# Varying a nanobody against an Xre family regulator

How can a few nanobody loops satisfy a mostly helical surface that mixes tyrosine rings and small residues with charges of both signs? Covering nonpolar atoms is generally favorable, but stripping water from a charged group is costly unless it finds a partner. This was the problem posed by the target, a DNA-binding Xre family transcriptional regulator from Acetobacteroides.

Target sequence: MLKLNLHRILTLRGIENPYSHLRSKGYQRHKITNLMQGKNATVNLEELEYLCEAYGCTPNDLLEWTPSKKNENNESHPLQPLRRSKMPVSIYKIIETLPPDRLEELERYILEKDGK

Starting nanobody: EVQLVESGGGLVQAGESLRLSCAASGSIIKNAAVGWYRQPPGKQREGVAAIYIDDRIRYAESVKGRFAISKANAKNTVYLQMNSLRPEDTAVYYCKVAYKFKTYWGQGTQVTVSS

This is the structural model for those sequences.
Amino acid sequence: MLKLNLHRILTLRGIENPYSHLRSKGYQRHKITNLMQGKNATVNLEELEYLCEAYGCTPNDLLEWTPSKKNENNESHPLQPLRRSKMPVSIYKIIETLPPDRLEELERYILEKDGK
Amino acid sequence: EVQLVESGGGLVQAGESLRLSCAASGSIIKNAAVGWYRQPPGKQREGVAAIYIDDRIRYAESVKGRFAISKANAKNTVYLQMNSLRPEDTAVYYCKVAYKFKTYWGQGTQVTVSS
């Protein structure tokens, strides 16, 4: 099933409590629940465009695919690129737990990509 | 309901600076994504700079290092500092504010850079 998942992008960007973040920005509680859990049966394209503009991302960053049981092992499914991990992890938490030699490797990788 | 008033445009020579301001009605800038767009003569509107709701800033490649976007939440105002202006920066500049699933545009302010 394809769903809107704002929680994932906020978590990846190091926002520790995405719900509290959205409340602090003045969003209503029912709206936050819908954006975070993907309970809406439809997606409003104007709202999708707004979220992309507000958070500087693309629709692909906001969408997540969870395969049905029939498609669980279908590695050729066209939505495979939108299959996410079950637990998004903050990049800051990952960095805090990496050994120093892995941090140096990551730093070199990032600097080489940003230099281009 | 929300009104945006741009100011600070004008005619300048290449190499000079301008500062654009965008004053919003209501106390919304603190909780909004804000940005500047421009429309050069005979061309489509293009993004120049943005501050997203999570406070990350992005610039168009053509203005990096020359332009700086900022916001003053207490004054409910967005700024664009434009340094080292070039003739190709000539455009109508628009303020954009995205707040609570609504997008607001200013009327635009003309910036003309002569060589």
């Amino acid at each position: 099933m394809l769903k809107l998942n704002l929680h994932r992008i906020l978590t990846l960007r190091g926002i520790e409590n995405p719900y509290s973040h959205l409340r602090s920005k003045g969003y209503q509680r029912h709206k936050i629940t819908n954006l975070m859990q993907g309970k809406n049966a439809t997606v409003n394209l104007e709202e999708l465009e707004y979220l992309c503009e507000a958070y500087g991302c693309t629709p692909n960053d906001l969408l997540e695919w969870t395969p049905s049981k029939k498609n669980e092992n279908n590695e050729s499914h066209p939505l495979q690129p939108l299959r996410r991990s079950k637990m998004p992890v903050s990049i800051y938490k990952i960095i805090e737990t990496l050994p120093p030699d892995r941090l140096e490797e990551l730093e070199r990788y990032i600097l080489e990509k940003d230099g281009k | 309901e929300v009104q945006l008033v741009e100011s600070g445009g004008g005619l300048v020579q290449a190499g000079e600076s301008l500062r654009l301001s965008c004053a919003a009605s209501g106390s919304i800038i603190k909780n909004a994504a804000v940005g500047w767009y421009r429309q050069p003569p005979g061309k489509q509107r293009e993004g120049v700079a943005a501050i997203y709701i999570d406070d990350r800033i992005r610039y168009a490649e053509s203005v990096k290092g020359r332009f700086a976007i900022s916001k003053a939440n207490a004054k409910n105002t967005v700024y664009l500092q434009m340094n080292s202006l070039r003739p190709e920066d000539t455009a109508v500049y628009y303020c954009k504010v995205a707040y609570k699933f609504k997008t607001y545009w200013g009327q635009g302010t003309q910036v003309t850079v002569s060589s």

All structures and binding effects described here were computed, not measured. Numbering runs sequentially along each chain rather than following an antibody scheme. Each variant was made from, and compared with, the best design so far, called the parent.

## 1. D54Q

The computed result for D54Q was weaker binding. Asp54, in the binder's CDR2, had formed a salt bridge with target Arg13. Neutral glutamine cannot do so, but the variant could not be placed reliably, leaving the cause uncertain. Asp54 stayed.

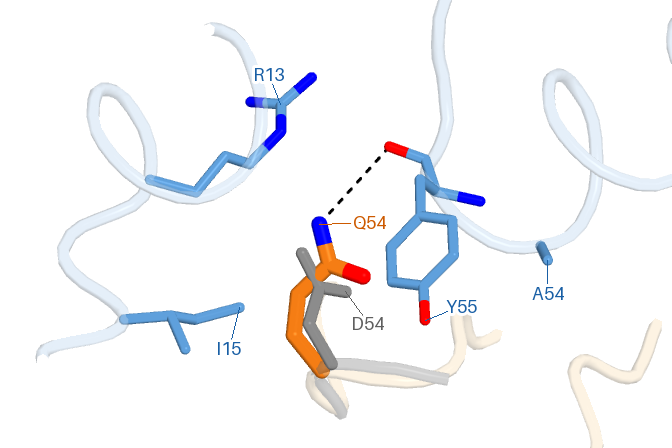
D54Q, with the old side chain gray, the new one orange, and target Arg13, Ile15, Ala54 and Tyr55 blue. Each close-up shows one of several predicted models, with close polar atoms joined by dashes; only those that persist from model to model count as bonds in the text.

## 2. N31D, I53F and T103R

Predicted affinity with N31D, I53F and T103R improved on the parent. In CDR1, residue 31 shifted from target Lys25 to Ser24. In CDR2, Phe53 kept isoleucine's contacts with target Lys25, Ala54 and Tyr55 and also reached Tyr50. In CDR3, Thr103 had only grazed target Glu53, whereas Arg103 formed salt bridges with Glu49 and Glu53 and lay against Tyr50.

This variant alone could not apportion the credit. All three mutations were carried forward.

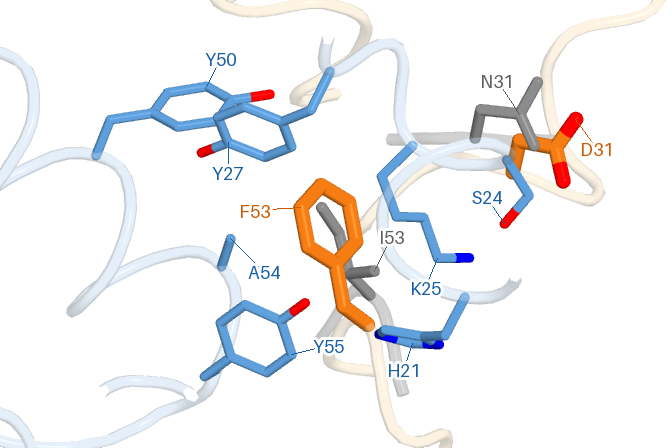
I53F and N31D near target Ser24, Lys25, Tyr50, Ala54 and Tyr55.

## 3. R103K

In a word, the prediction for R103K was neutral. Lysine kept the contact with target Tyr50 and the salt bridge to Glu53 but lost the one to Glu49, suggesting that this second bridge mattered little. The parent kept arginine.

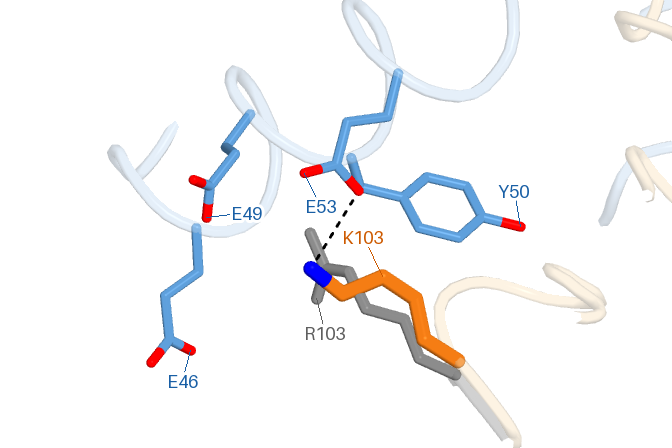
R103K beside target Glu46, Glu49, Tyr50 and Glu53.

## 4. R103T

The R103T variant was expected to bind far more weakly than the parent. Restoring threonine removed both salt bridges and the packing against target Tyr50. Together with the lysine result, this single reversion pointed to a need for a long, positive side chain near target Glu53. Arg103 remained.

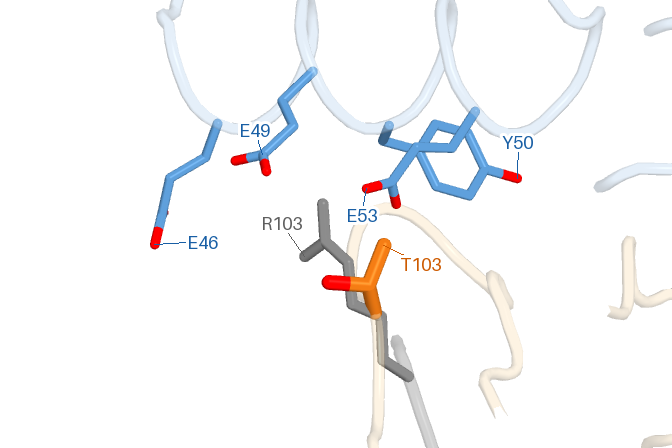
R103T with target Glu46, Glu49, Tyr50 and Glu53.

## 5. F53P

With F53P, modelled binding dropped sharply. No dependable structure emerged for the variant, which was discarded. Phe53 had touched four target residues and shared a backbone hydrogen bond with Ala54. Proline lacks both the aromatic ring and a backbone NH, and may also have distorted the loop.

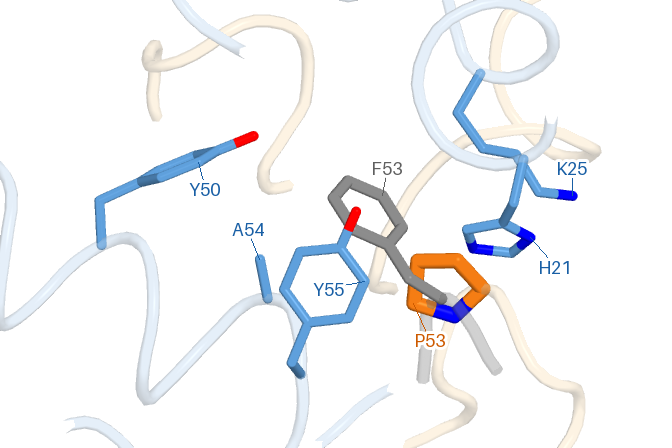
F53P among target His21, Lys25, Tyr50, Ala54 and Tyr55.

## 6. Y52G, F53L and K100N

Weaker binding was computed for Y52G, F53L and K100N together. Binder Tyr52 had covered target Ala54, Tyr55 and Gly56, while glycine scarcely reached Ala54. Leu53 lost target Tyr50, and in CDR3, Asn100 exchanged lysine's contact with target Gly26 for a backbone hydrogen bond to Tyr50. Reduced aromatic packing plausibly outweighed the contacts gained elsewhere, and none of the three was kept.

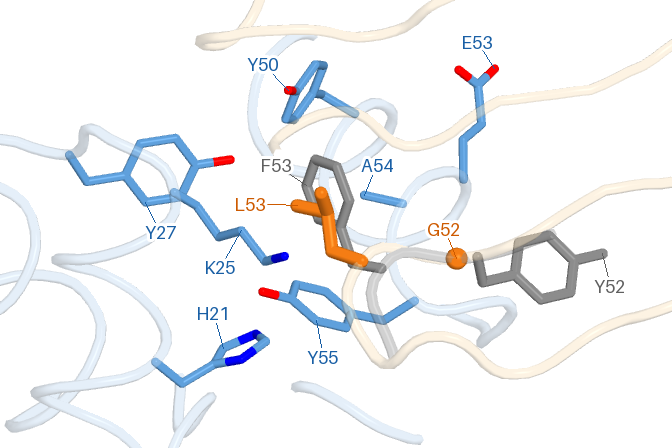
F53L and Y52G near target Lys25, Tyr50, Ala54 and Tyr55.

## 7. R58Q

Predicted affinity with R58Q hardly departed from the parent's. Neither side chain at this CDR2 position made lasting contact with the target, which probably explained the tolerance. Arg58 was retained.

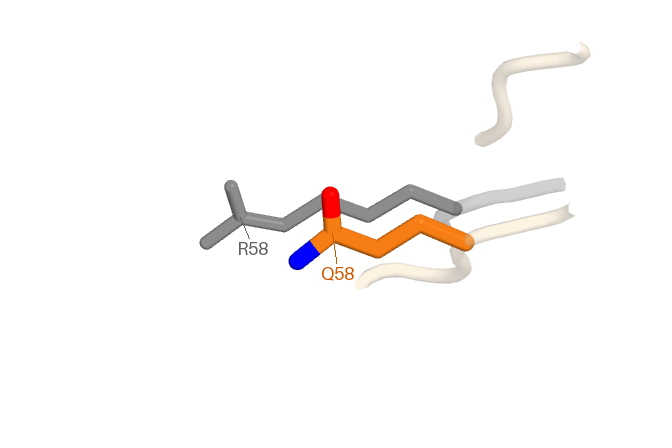
R58Q, with no target residue close enough to be drawn.

## 8. D31Q, F53I and R103W

The prediction for D31Q, F53I and R103W was, in short, far worse. The variant had no trustworthy placement from which to read contacts, and it was dropped. Losing the positive charge at binder position 103 was a likely contributor, given R103T, but the three effects could not be separated.

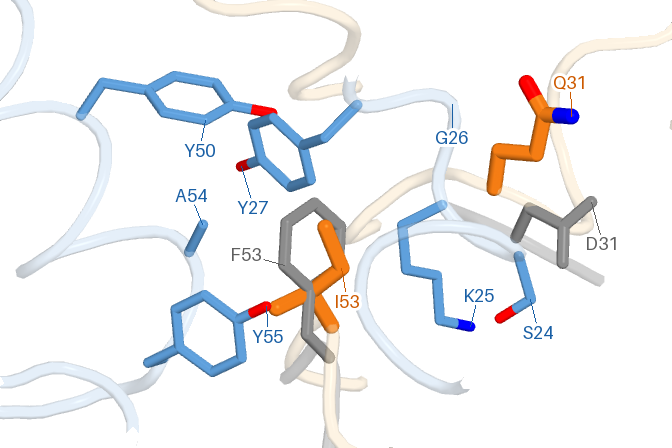
F53I and D31Q near target Ser24, Lys25, Tyr50, Ala54 and Tyr55.

## 9. Y99W

The Y99W variant was expected to bind about as tightly as the parent. This CDR3 residue hydrogen-bonded to target Tyr50 through its backbone, which tryptophan did too, so the choice of ring seemed unimportant. Tyr99 stayed.

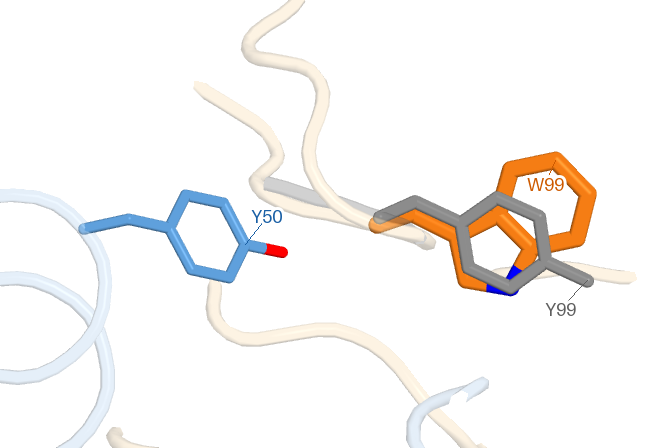
Y99W beside target Tyr50.

## 10. F53W, K100Q and F101W

Given F53W, K100Q and F101W, predicted binding fell. Trp53 kept target Tyr55 but left Lys25, Tyr50 and Ala54 for Leu10, Arg13, Ile15 and His21, giving up its backbone hydrogen bond. Binder Tyr52 also lost target Ala54 and Tyr55.

In CDR3, Gln100 still touched target Gly26, and Trp101 spread over more surface than phenylalanine had. That apparently failed to offset the rearranged CDR2, and the parent stood.

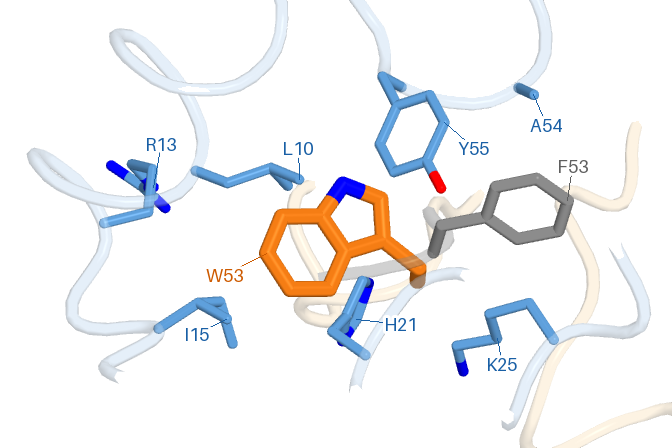
F53W among target Leu10, Arg13, Ile15, His21 and Tyr55.

## 11. K100R

For K100R, the computation gave tighter binding. Arginine rested on target Gly26 just as lysine had, while binder Tyr99 lost its hydrogen bond to target Tyr50 and binder Arg103 its bridge to Glu49. These contacts did not explain the gain. The variant became the parent.

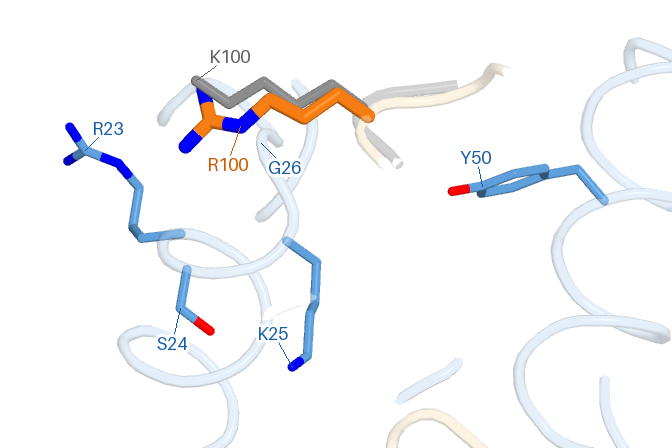
K100R near target Arg23, Ser24, Lys25, Gly26 and Tyr50.

## 12. A98L

Modelled affinity with A98L surpassed the parent's. In CDR3, Ala98 had touched only target Tyr50, whereas leucine also reached Glu53 and Ala54, although binder Ala33 lost its contact with Ala54. The larger nonpolar side chain probably filled spare room against the helix. Leu98 was carried forward.

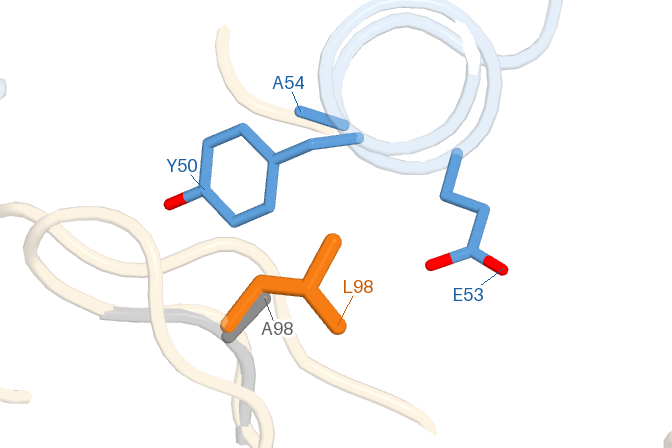
A98L against target Tyr50, Glu53 and Ala54.

## 13. D31N

One word summed up the prediction for D31N: neutral. Both side chains leaned on target Ser24, so the charge appeared dispensable, hinting that N31D had contributed little earlier. Asp31 remained.

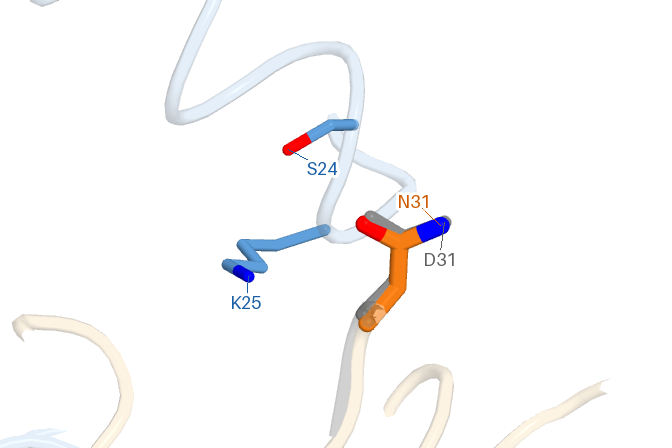
D31N beside target Ser24 and Lys25.

## 14. F53H

Much weaker binding than the parent's was expected of F53H. Histidine kept the backbone bond to target Ala54 and added a hydrogen bond to Tyr27, but lost the packing against Tyr50. A smaller, more polar ring seemed a poor exchange here, even with an extra hydrogen bond. Phe53 stayed.

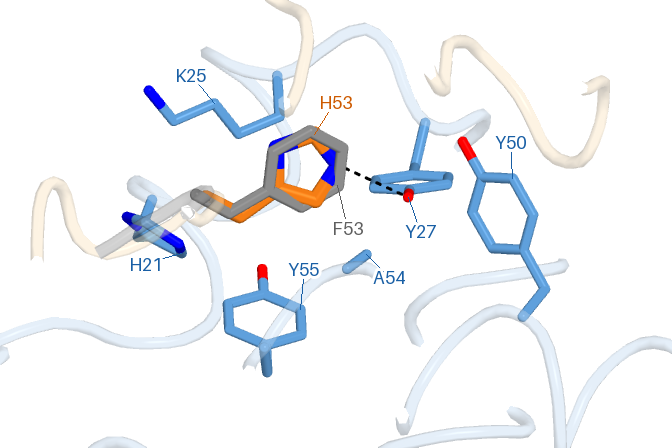
F53H among target Lys25, Tyr27, Tyr50, Ala54 and Tyr55.

## 15. Y52W

With Y52W, predicted binding fell steeply. Tryptophan kept target Tyr55 and Gly56 and hydrogen-bonded to the backbone of Glu53, but no longer covered Ala54. Next door, binder Phe53 lost target Tyr50 and Ala54, including its backbone bond. The bulkier ring may have dislodged its neighbor, and Tyr52 was retained.

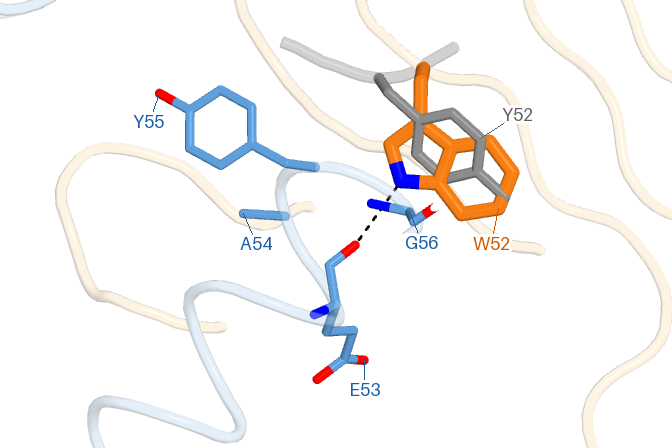
Y52W against target Glu53, Ala54, Tyr55 and Gly56.

## 16. D54S

Computed binding was essentially unaltered by D54S. Serine still touched target Arg13, without the salt bridge or the contact with Tyr55. The charge pair therefore appeared less important than it looked. The parent kept Asp54.

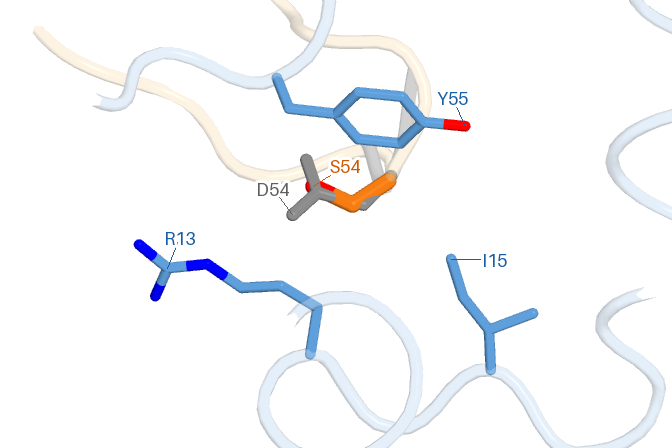
D54S near target Arg13, Ile15 and Tyr55.

## 17. F53V

Predicted affinity with F53V showed a large decline. Valine preserved the contacts with target Lys25, Ala54 and Tyr55 but, like histidine, missed Tyr50. This strengthened the inference that phenylalanine's reach mattered, and the mutation was not kept.

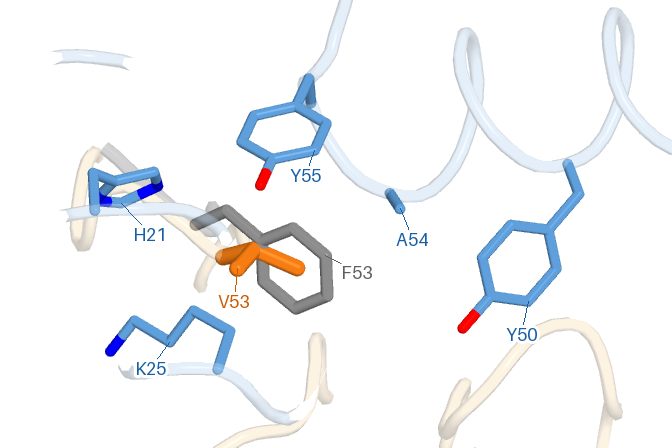
F53V among target His21, Lys25, Tyr50, Ala54 and Tyr55.

## 18. D54Q

Made on the current parent, D54Q was again expected to weaken binding. Glutamine lay against target Arg13, Ile15 and Tyr55 without a salt bridge, and binder Phe53 lost target Tyr50. Since serine had shed the bridge harmlessly, glutamine's extra length was a likelier cause than its lack of charge. Asp54 stayed.

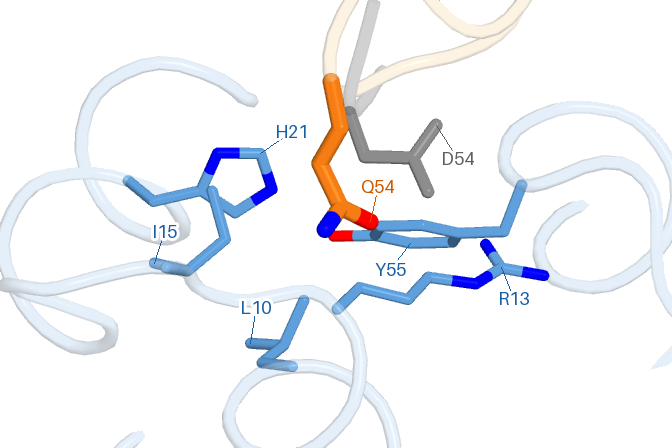
D54Q near target Leu10, Arg13, Ile15, His21 and Tyr55.

## What this target wants from a binder

The best design was variant 12, carrying N31D, I53F, A98L, K100R and T103R. It was predicted to bind far better than the start, with a confidently modelled interface.

Final nanobody: EVQLVESGGGLVQAGESLRLSCAASGSIIKDAAVGWYRQPPGKQREGVAAIYFDDRIRYAESVKGRFAISKANAKNTVYLQMNSLRPEDTAVYYCKVLYRFKRYWGQGTQVTVSS

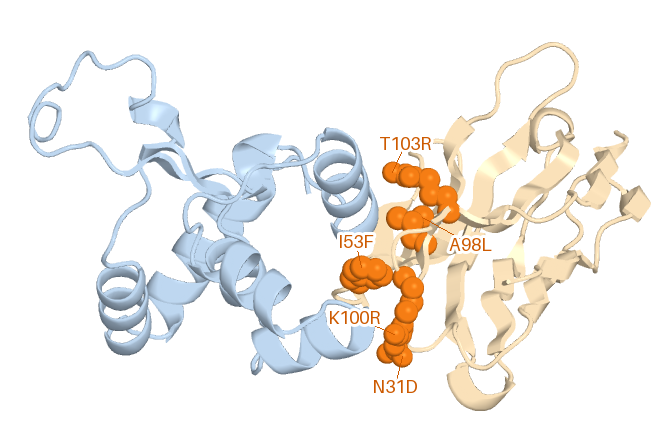
The final complex, with the target pale blue, the binder pale orange and the mutated side chains as orange spheres.

The predictions favored a binder whose CDR2 and CDR3 together covered target Tyr50, Ala54 and Tyr55. In CDR2, that meant Tyr52 beside Phe53, whose ring reached target Tyr50 while its backbone bonded to Ala54. In CDR3, it meant leucine at 98, arginine over lysine at 100, and arginine or lysine at 103 to pair with target Glu53. Binder Lys96 also bridged to Glu53, and Phe101 lay on target Gly26, Tyr27 and Tyr50, though neither was varied alone.

Binder positions 31, 58 and 99 tolerated the single mutations tried, and 54 suited a short side chain, aspartate or serine. The predictions argued against glutamine at 54, tryptophan at 52, histidine, valine or proline at 53, and a short, neutral residue at 103. Above all, they disfavored new contacts that came at the expense of the aromatic packing in CDR2.